Q: The target is the polymerase beta nucleotidyltransferase domain-containing protein from Candidatus Uhrbacteria.

Target sequence: MKRDVILDSIRRLIQSELPEAEESYLFGSWAKGSAVPTSDIDIAVAGQCLLDEKKISSLRRLLETIPTLRKIDLIDLGRVDAAFREEILKHAKPL

Starting minibinder: GSPKEVKLLVNLKTGKVYIGDPEEIVSPEMTKHSPNWLGVVVKTSSEEEAIEIVEEYAKKLLKKGKTKEEIRKSLEEFVKEKFNQ

Backbone model:
Amino acid sequence: MKRDVILDSIRRLIQSELPEAEESYLFGSWAKGSAVPTSDIDIAVAGQCLLDEKKISSLRRLLETIPTLRKIDLIDLGRVDAAFREEILKHAKPL
Amino acid sequence: GSPKEVKLLVNLKTGKVYIGDPEEIVSPEMTKHSPNWLGVVVKTSSEEEAIEIVEEYAKKLLKKGKTKEEIRKSLEEFVKEKFNQ
């Protein structure tokens, strides 16, 4: 499964399982263009209101159904402090 | 066409098999960090046929309750014998 197909699968799962996440981003090495074949896939989501932790946990489990050996990390921007949010968003790209 | 190396990803919960990204690193280190997936490399001229054969074998192993490492070793031996002579 090519990288673009993996990202599309992630986007579709977010849209279907967490529609409250009005913003979603790719960040980290994949967004910076510095990823190597083993690099994690770092995903951030944000809603207008704080997202439901149970829905976040369910989405993390569903992301494990995407066929890749790479780790897919999902974070809620509403639950990180402002310094971390700013750092994440420096090079983040919209999904 | 000529046989080529194809990376297959095996879901450890369902036994379903998918074509992996050609850039995927299929190694013990990567599979150790991926609790739901195993990777194998097969030499085949038919991806569809390889998927069907590996799926059938993987589902048999899952029904026997094998551990991830046992499944990895059995699948690697199976694909070597069946595909990678």
């Amino acid at each position: 499964m090519k990288r673009d197909v993996i990202l599309d699968s992630i986007r579709r799962l977010i849209q279907s399982e967490l529609p409250e996440a009005e913003e979603s981003y790719l960040f980290g090495s994949w967004a910076k263009g510095s990823a190597v074949p083993t690099s994690d896939i770092d995903i951030a989501v944000a809603g207008q209101c704080l997202l439901d932790e149970k829905k976040i946990s369910s989405l993390r489990r569903l992301l494990e159904t995407i066929p890749t050996l790479r780790k897919i990390d999902l974070i809620d921007l509403g639950r990180v402090d402002a310094a971390f949010r700013e750092e994440i968003l420096k090079h983040a790209k919209p999904l | 066409g000529s046989p080529k190396e194809v990376k297959l990803l095996v879901n450890l919960k369902t036994g379903k098999v998918y074509i992996g990204d050609p850039e995927e690193i299929v190694s013990p280190e990567m599979t150790k960090h991926s609790p739901n997936w195993l990777g194998v490399v097969v030499k085949t001229s038919s991806e569809e046929e390889a998927i069907e054969i590996v799926e059938e074998y993987a589902k048999k192993l899952l029904k026997k309750g094998k551990t991830k490492e046992e499944i990895r070793k059995s699948l690697e031996e199976f694909v070597k014998e069946k595909f990678n002579q």

A: Every structure and outcome here is computed, not measured.

Q: Binder D21 touches target M1, K2 and R70, binder I25 meets target P37 and T38, and binder S34 meets target L69. Is binding gained or reduced with D21E+I25K+S34T?

A: Sharply reduced, in the prediction. E21 keeps the salt bridge to target R70 and T34 still meets target L69, but K25 loses target P37, and binder W37 drops a hydrogen bond to target I66. Poorer nonpolar packing may contribute, though no edit is isolated.

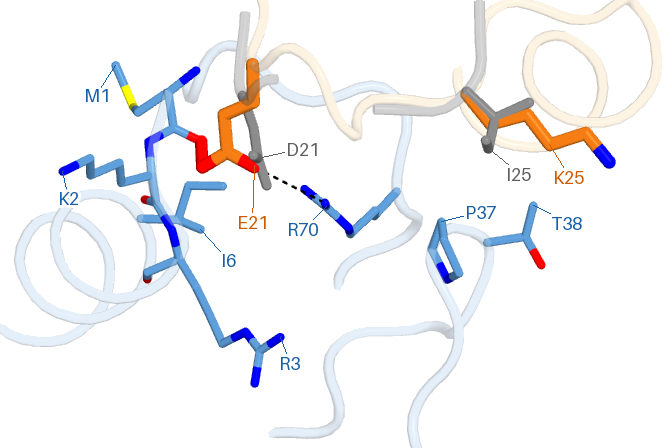
D21E+I25K near target M1, K2, P37, T38 and R70, with old side chains gray, new ones orange and target residues blue. Dashes in these pictures mark polar contacts in a single prediction; the text goes by what most predictions agree on, which may be fewer bonds.

Q: Binder I19 pairs backbones with target M1, and binder N36 hydrogen-bonds to target E64. Can I19Y+N36K out-bind the starting design?

A: No, it is predicted to fall far short. The binder has no reliable placement, so there are no new contacts to explain why.

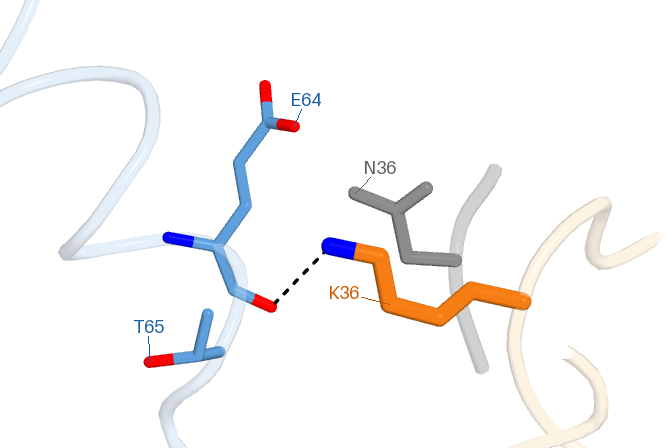
N36K beside target E64 and T65.

Q: Binder H33 has no consistent partner, while S34 rests against target L69. Is complex formation favoured or disfavoured by H33K+S34R?

A: Favoured, as modelled, and this becomes the working design. K33 forms a salt bridge with target D40 and hydrogen-bonds to the target backbone at T38. R34 pairs with target E64 and hydrogen-bonds to the target backbone at L63, E64, I66 and T68. These long, positive side chains probably suit the acids and carbonyls here, outweighing hydrogen bonds lost by binder N36 and W37.

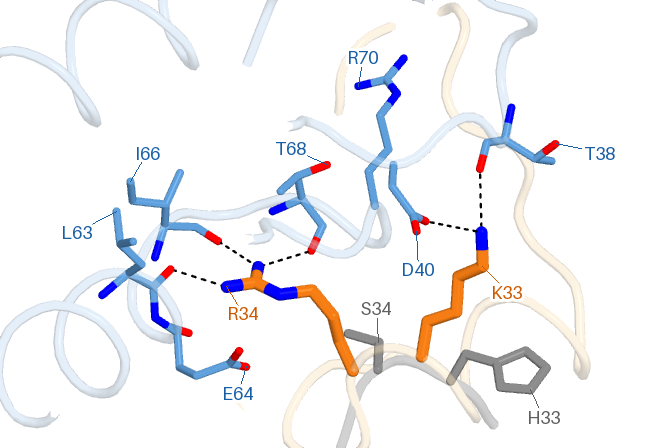
H33K+S34R among target T38, D40, L63, E64, I66 and T68.

Q: Binder Y18 lies against target P67, and binder E23 grazes target P37 and R70. Would you call Y18N+E23I a stronger or weaker binder?

A: Weaker than the working design, by prediction. N18 and I23 keep the same partners, so the contacts offer little explanation. An aromatic ring may cover proline better than a small amide does.

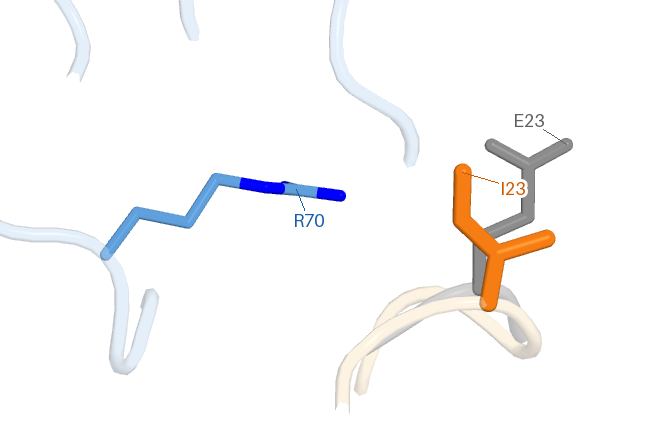
E23I near target R70.

Q: Binder M30 touches target T38, L69 and R70, binder W37 covers target T65, I66 and P67, and binder E56 has no steady partner. Does M30Q+W37Q+E56K gain or lose binding?

A: It loses predicted binding. Q30 gives up target R70, and K56 makes no lasting contact. Q37 keeps a hydrogen bond to the backbone of target E64 but none of tryptophan's packing, a plausible cause of the decline.

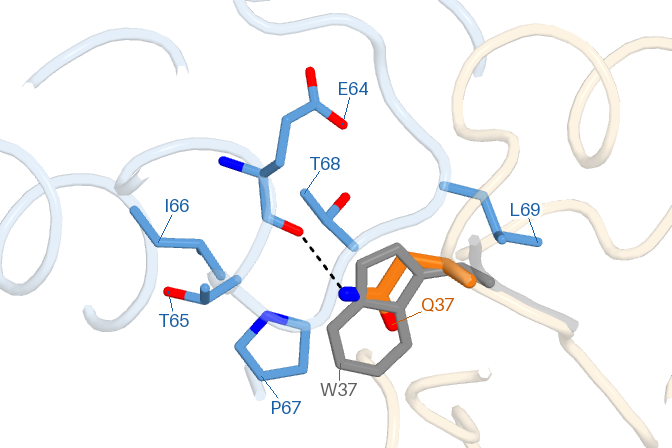
W37Q beside target E64, T65, I66 and P67.

Q: Binder L9 sits against target P67, T68 and L69, and binder G20 brushes target M1. Can L9F+G20E beat the working design?

A: No, its computed binding is far poorer, and no trustworthy complex emerges. A bulky ring or a new charge might fit badly near this largely nonpolar patch.

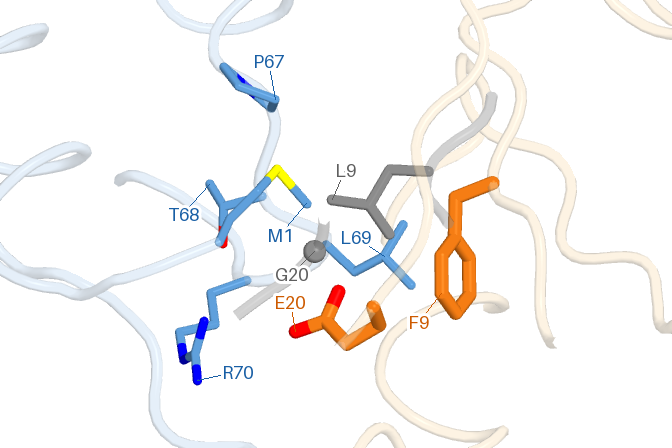
L9F+G20E near target M1, P67, T68 and L69.

Q: Binder Y18 meets target P67, binder I19 pairs with target M1, and binder M30 touches target T38, L69 and R70. Does Y18W+I19T+M30Q favour or disfavour the complex?

A: Neither; predicted formation is about the same, and the working design stays. W18 still covers the proline, and T19 keeps the backbone bond, which needs no particular side chain. Q30 again loses target R70, apparently at little cost, which points toward W37Q in the earlier decline.

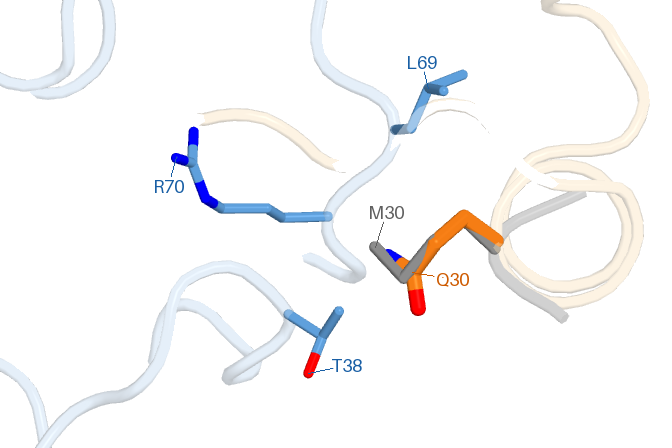
M30Q beside target T38, L69 and R70.

Q: Binder I19 bonds to target M1, binder I25 touches target P37 and T38, and binder K33 engages target T38, D40 and K71. Is I19L+I25L+K33A stronger or weaker?

A: Neither; expected binding is comparable, and the edits are not kept. L19 retains the backbone bond, L25 holds only target T38, and A33 loses lysine's polar contacts. That suggests R34 supplies most of the gain from H33K+S34R.

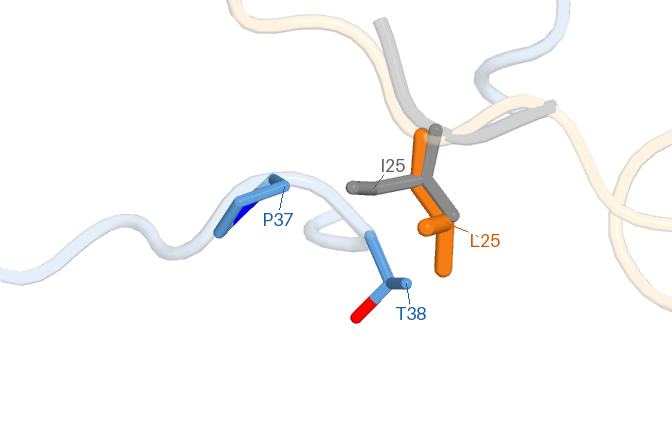
I25L next to target P37 and T38.

Q: Binder E23 skims the target. Binder E24 bonds to target T68, L69 and R70, and binder R34 to target L63, E64, I66 and T68. Is binding gained or reduced with E23Y+E24H+R34K?

A: Greatly reduced, by prediction, with no dependable arrangement to inspect. Histidine lacks glutamate's negative charge and lysine lacks arginine's broad hydrogen-bonding head, so two anchors may be weakened together.

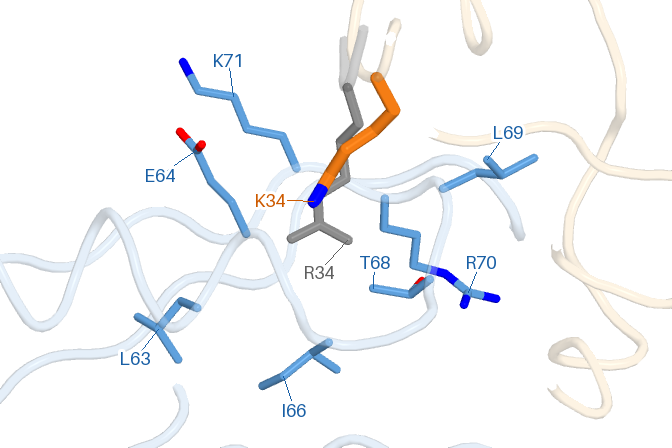
R34K among target L63, E64, I66 and T68.

Q: Binder R34 and W37 both grip the target between E64 and I66, while binder K68 has no stable contact. Can R34N+W37Q+K68P out-bind the working design?

A: No, it falls far short in the modelling. N34 and Q37 hydrogen-bond to the target backbone, but the packing at both positions and the salt bridge to target E64 vanish. Hydrogen bonds alone seem insufficient, though proline could also disturb the binder's third helix.

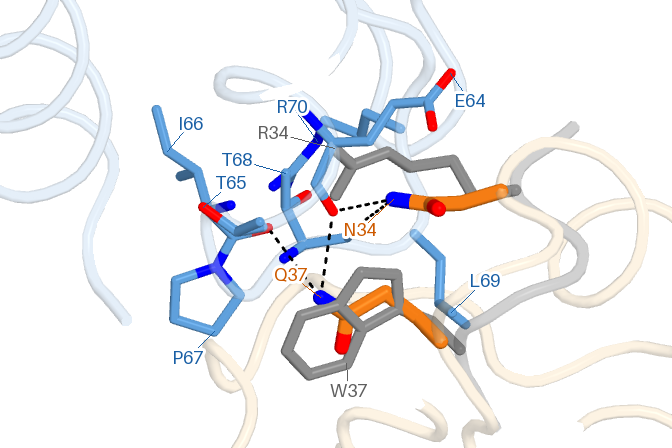
R34N+W37Q along target E64 through R70.

Q: Binder L9 contacts target P67, T68 and L69, binder G20 grazes target M1, and binder M30 meets target T38, L69 and R70. Is the complex favoured or disfavoured by L9I+G20L+M30Q?

A: Favoured, the prediction says, making this the new working design. I9 keeps the same partners, and L20 now reaches target L69. Binder Q30 and D21 lose their hold on target R70, while binder E24 gains packing there. The added leucine-to-leucine contact is a likely benefit, although G20L is not tested alone.

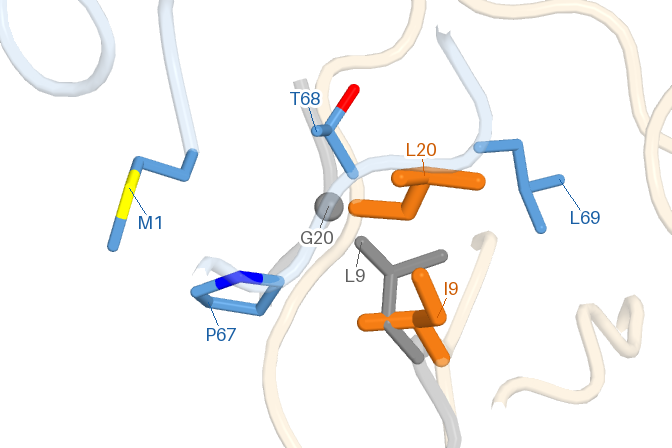
L9I+G20L near target M1, P67, T68 and L69.

Q: Binder Y18 covers target P67, while binder E24 and R34 form salt bridges with target R70 and E64, respectively. Would Y18T+E24W+R34S make a stronger or weaker binder?

A: Much weaker, as computed, and its position on the target is uncertain. Removing both charges along with a ring probably strips away too much support.

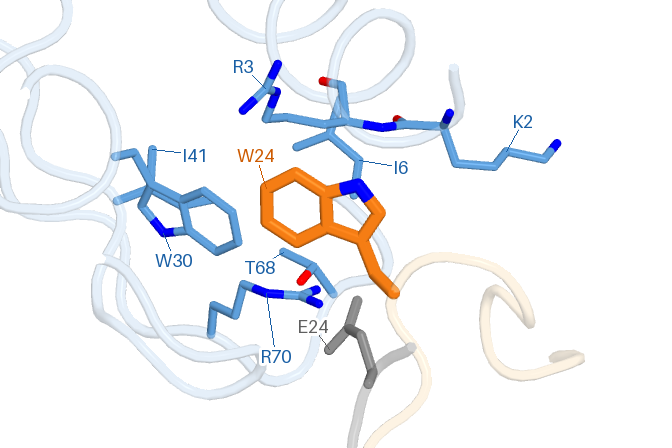
E24W near target K2, R3, I6, T68 and R70.

Q: Binder E23 lightly touches target P37 and R70. Binder E24 hydrogen-bonds to target T68 and the L69 backbone, and pairs with target R70. Is binding gained or reduced with E23A+E24T?

A: Predicted binding drops steeply. A23 brushes target P37, and T24 scarcely reaches target L69 and R70. Since E23 has so little contact to lose, the likelier cause is that threonine, short and neutral, cannot replace E24.

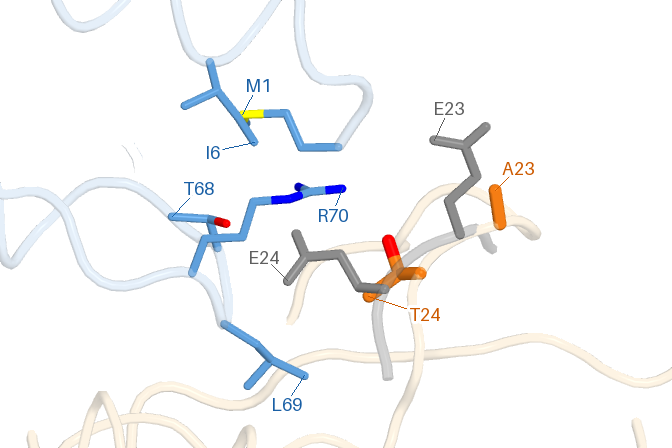
E23A+E24T beside target T68, L69 and R70.

Q: Binder I9 spans target P67 to L69, binder E23 is peripheral, and binder R34 bonds to the target backbone at L63, E64, I66 and T68. Can I9N+E23F+R34K out-bind the working design?

A: No, it is expected to trail badly. N9 keeps only target L69, while F23 settles against target P37. K34 preserves the salt bridge with target E64 but trades arginine's backbone network for a bond to target R70. Charge alone seems inadequate there, though lost packing at binder position 9 may matter too.

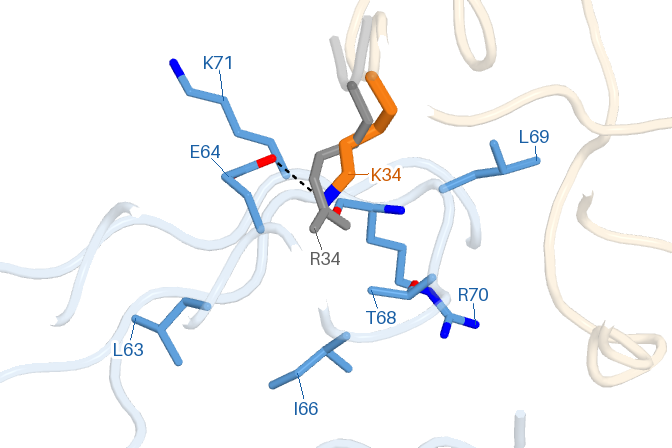
R34K with target L63, E64, I66, T68 and R70.

Q: Binder D21 touches target K2, binder E24 holds target T68, L69 and R70, and binder T31 skims target L69. Does D21W+E24I+T31S favour or disfavour the complex?

A: It strongly disfavours the modelled complex. W21 and I24 make only glancing contacts, and S31 has no steady one. Isoleucine can supply neither glutamate's hydrogen bonds nor its salt bridge, which again suggests that E24 matters.

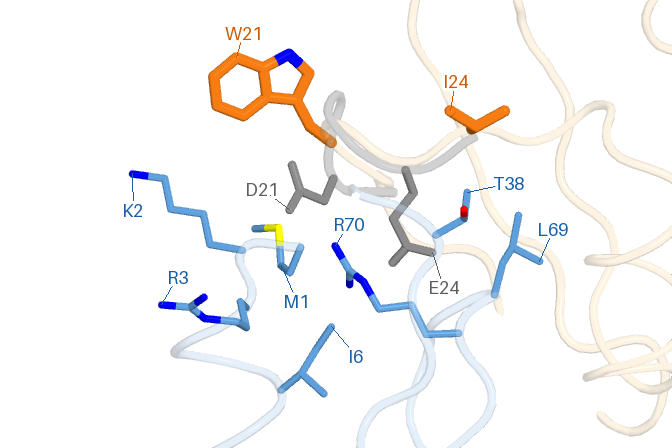
D21W+E24I near target M1, K2, L69 and R70.

Q: Binder L20 meets target L69, binder D21 meets target K2, and binder R34 pairs with target E64. Is L20Y+D21N+R34E stronger or weaker?

A: Far weaker, by prediction, with no credible bound arrangement. E34 might be repelled by target E64 and nearby carbonyls, but the other edits could share the blame.

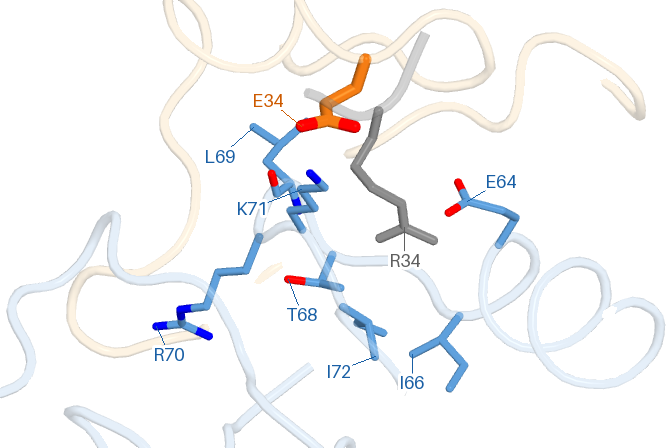
R34E laid onto the earlier design's pose, near target E64, I66, T68 and K71.

Q: Which design comes out best overall?

A: The one carrying L9I+G20L+M30Q+H33K+S34R. It is predicted to bind far better than the start, with a confidently modelled interface.

Final sequence: GSPKEVKLIVNLKTGKVYILDPEEIVSPEQTKKRPNWLGVVVKTSSEEEAIEIVEEYAKKLLKKGKTKEEIRKSLEEFVKEKFNQ

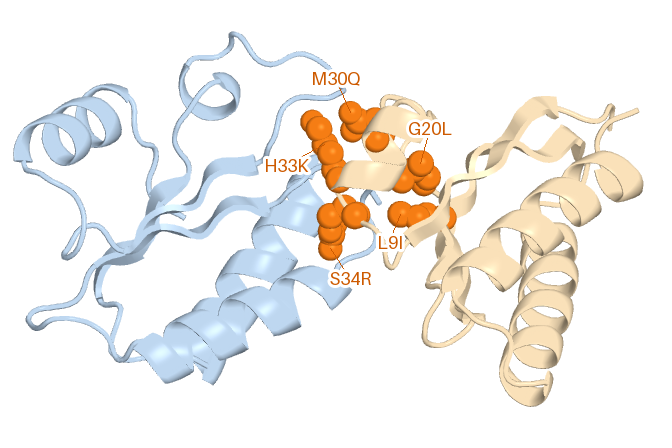
The whole final complex, with the target pale blue, the binder pale orange and side chains that differ from the start as orange spheres.

Q: What does this target want from a binder?

A: The predictions favour two charged anchors on the target stretch from L63 to K71. Glutamate at binder position 24 engages target T68, L69 and R70, and arginine at binder position 34 joins target E64 and the surrounding backbone. Around them, nonpolar packing appears useful: aromatic binder Y18 and W37 against target P67, and aliphatic binder I9 and L20 against target L69.

Binder positions 30 and 33 seem more forgiving, and position 19 bonds through its backbone, although the design with tyrosine there fares badly. Because the edits come in groups, these assignments are inferences. Predicted binding falls in designs with small polar residues at binder positions 9, 18 or 37, and with L9F+G20E. Above all, avoid replacing binder E24 or R34: every design that does, even with lysine for arginine, is predicted to bind far worse.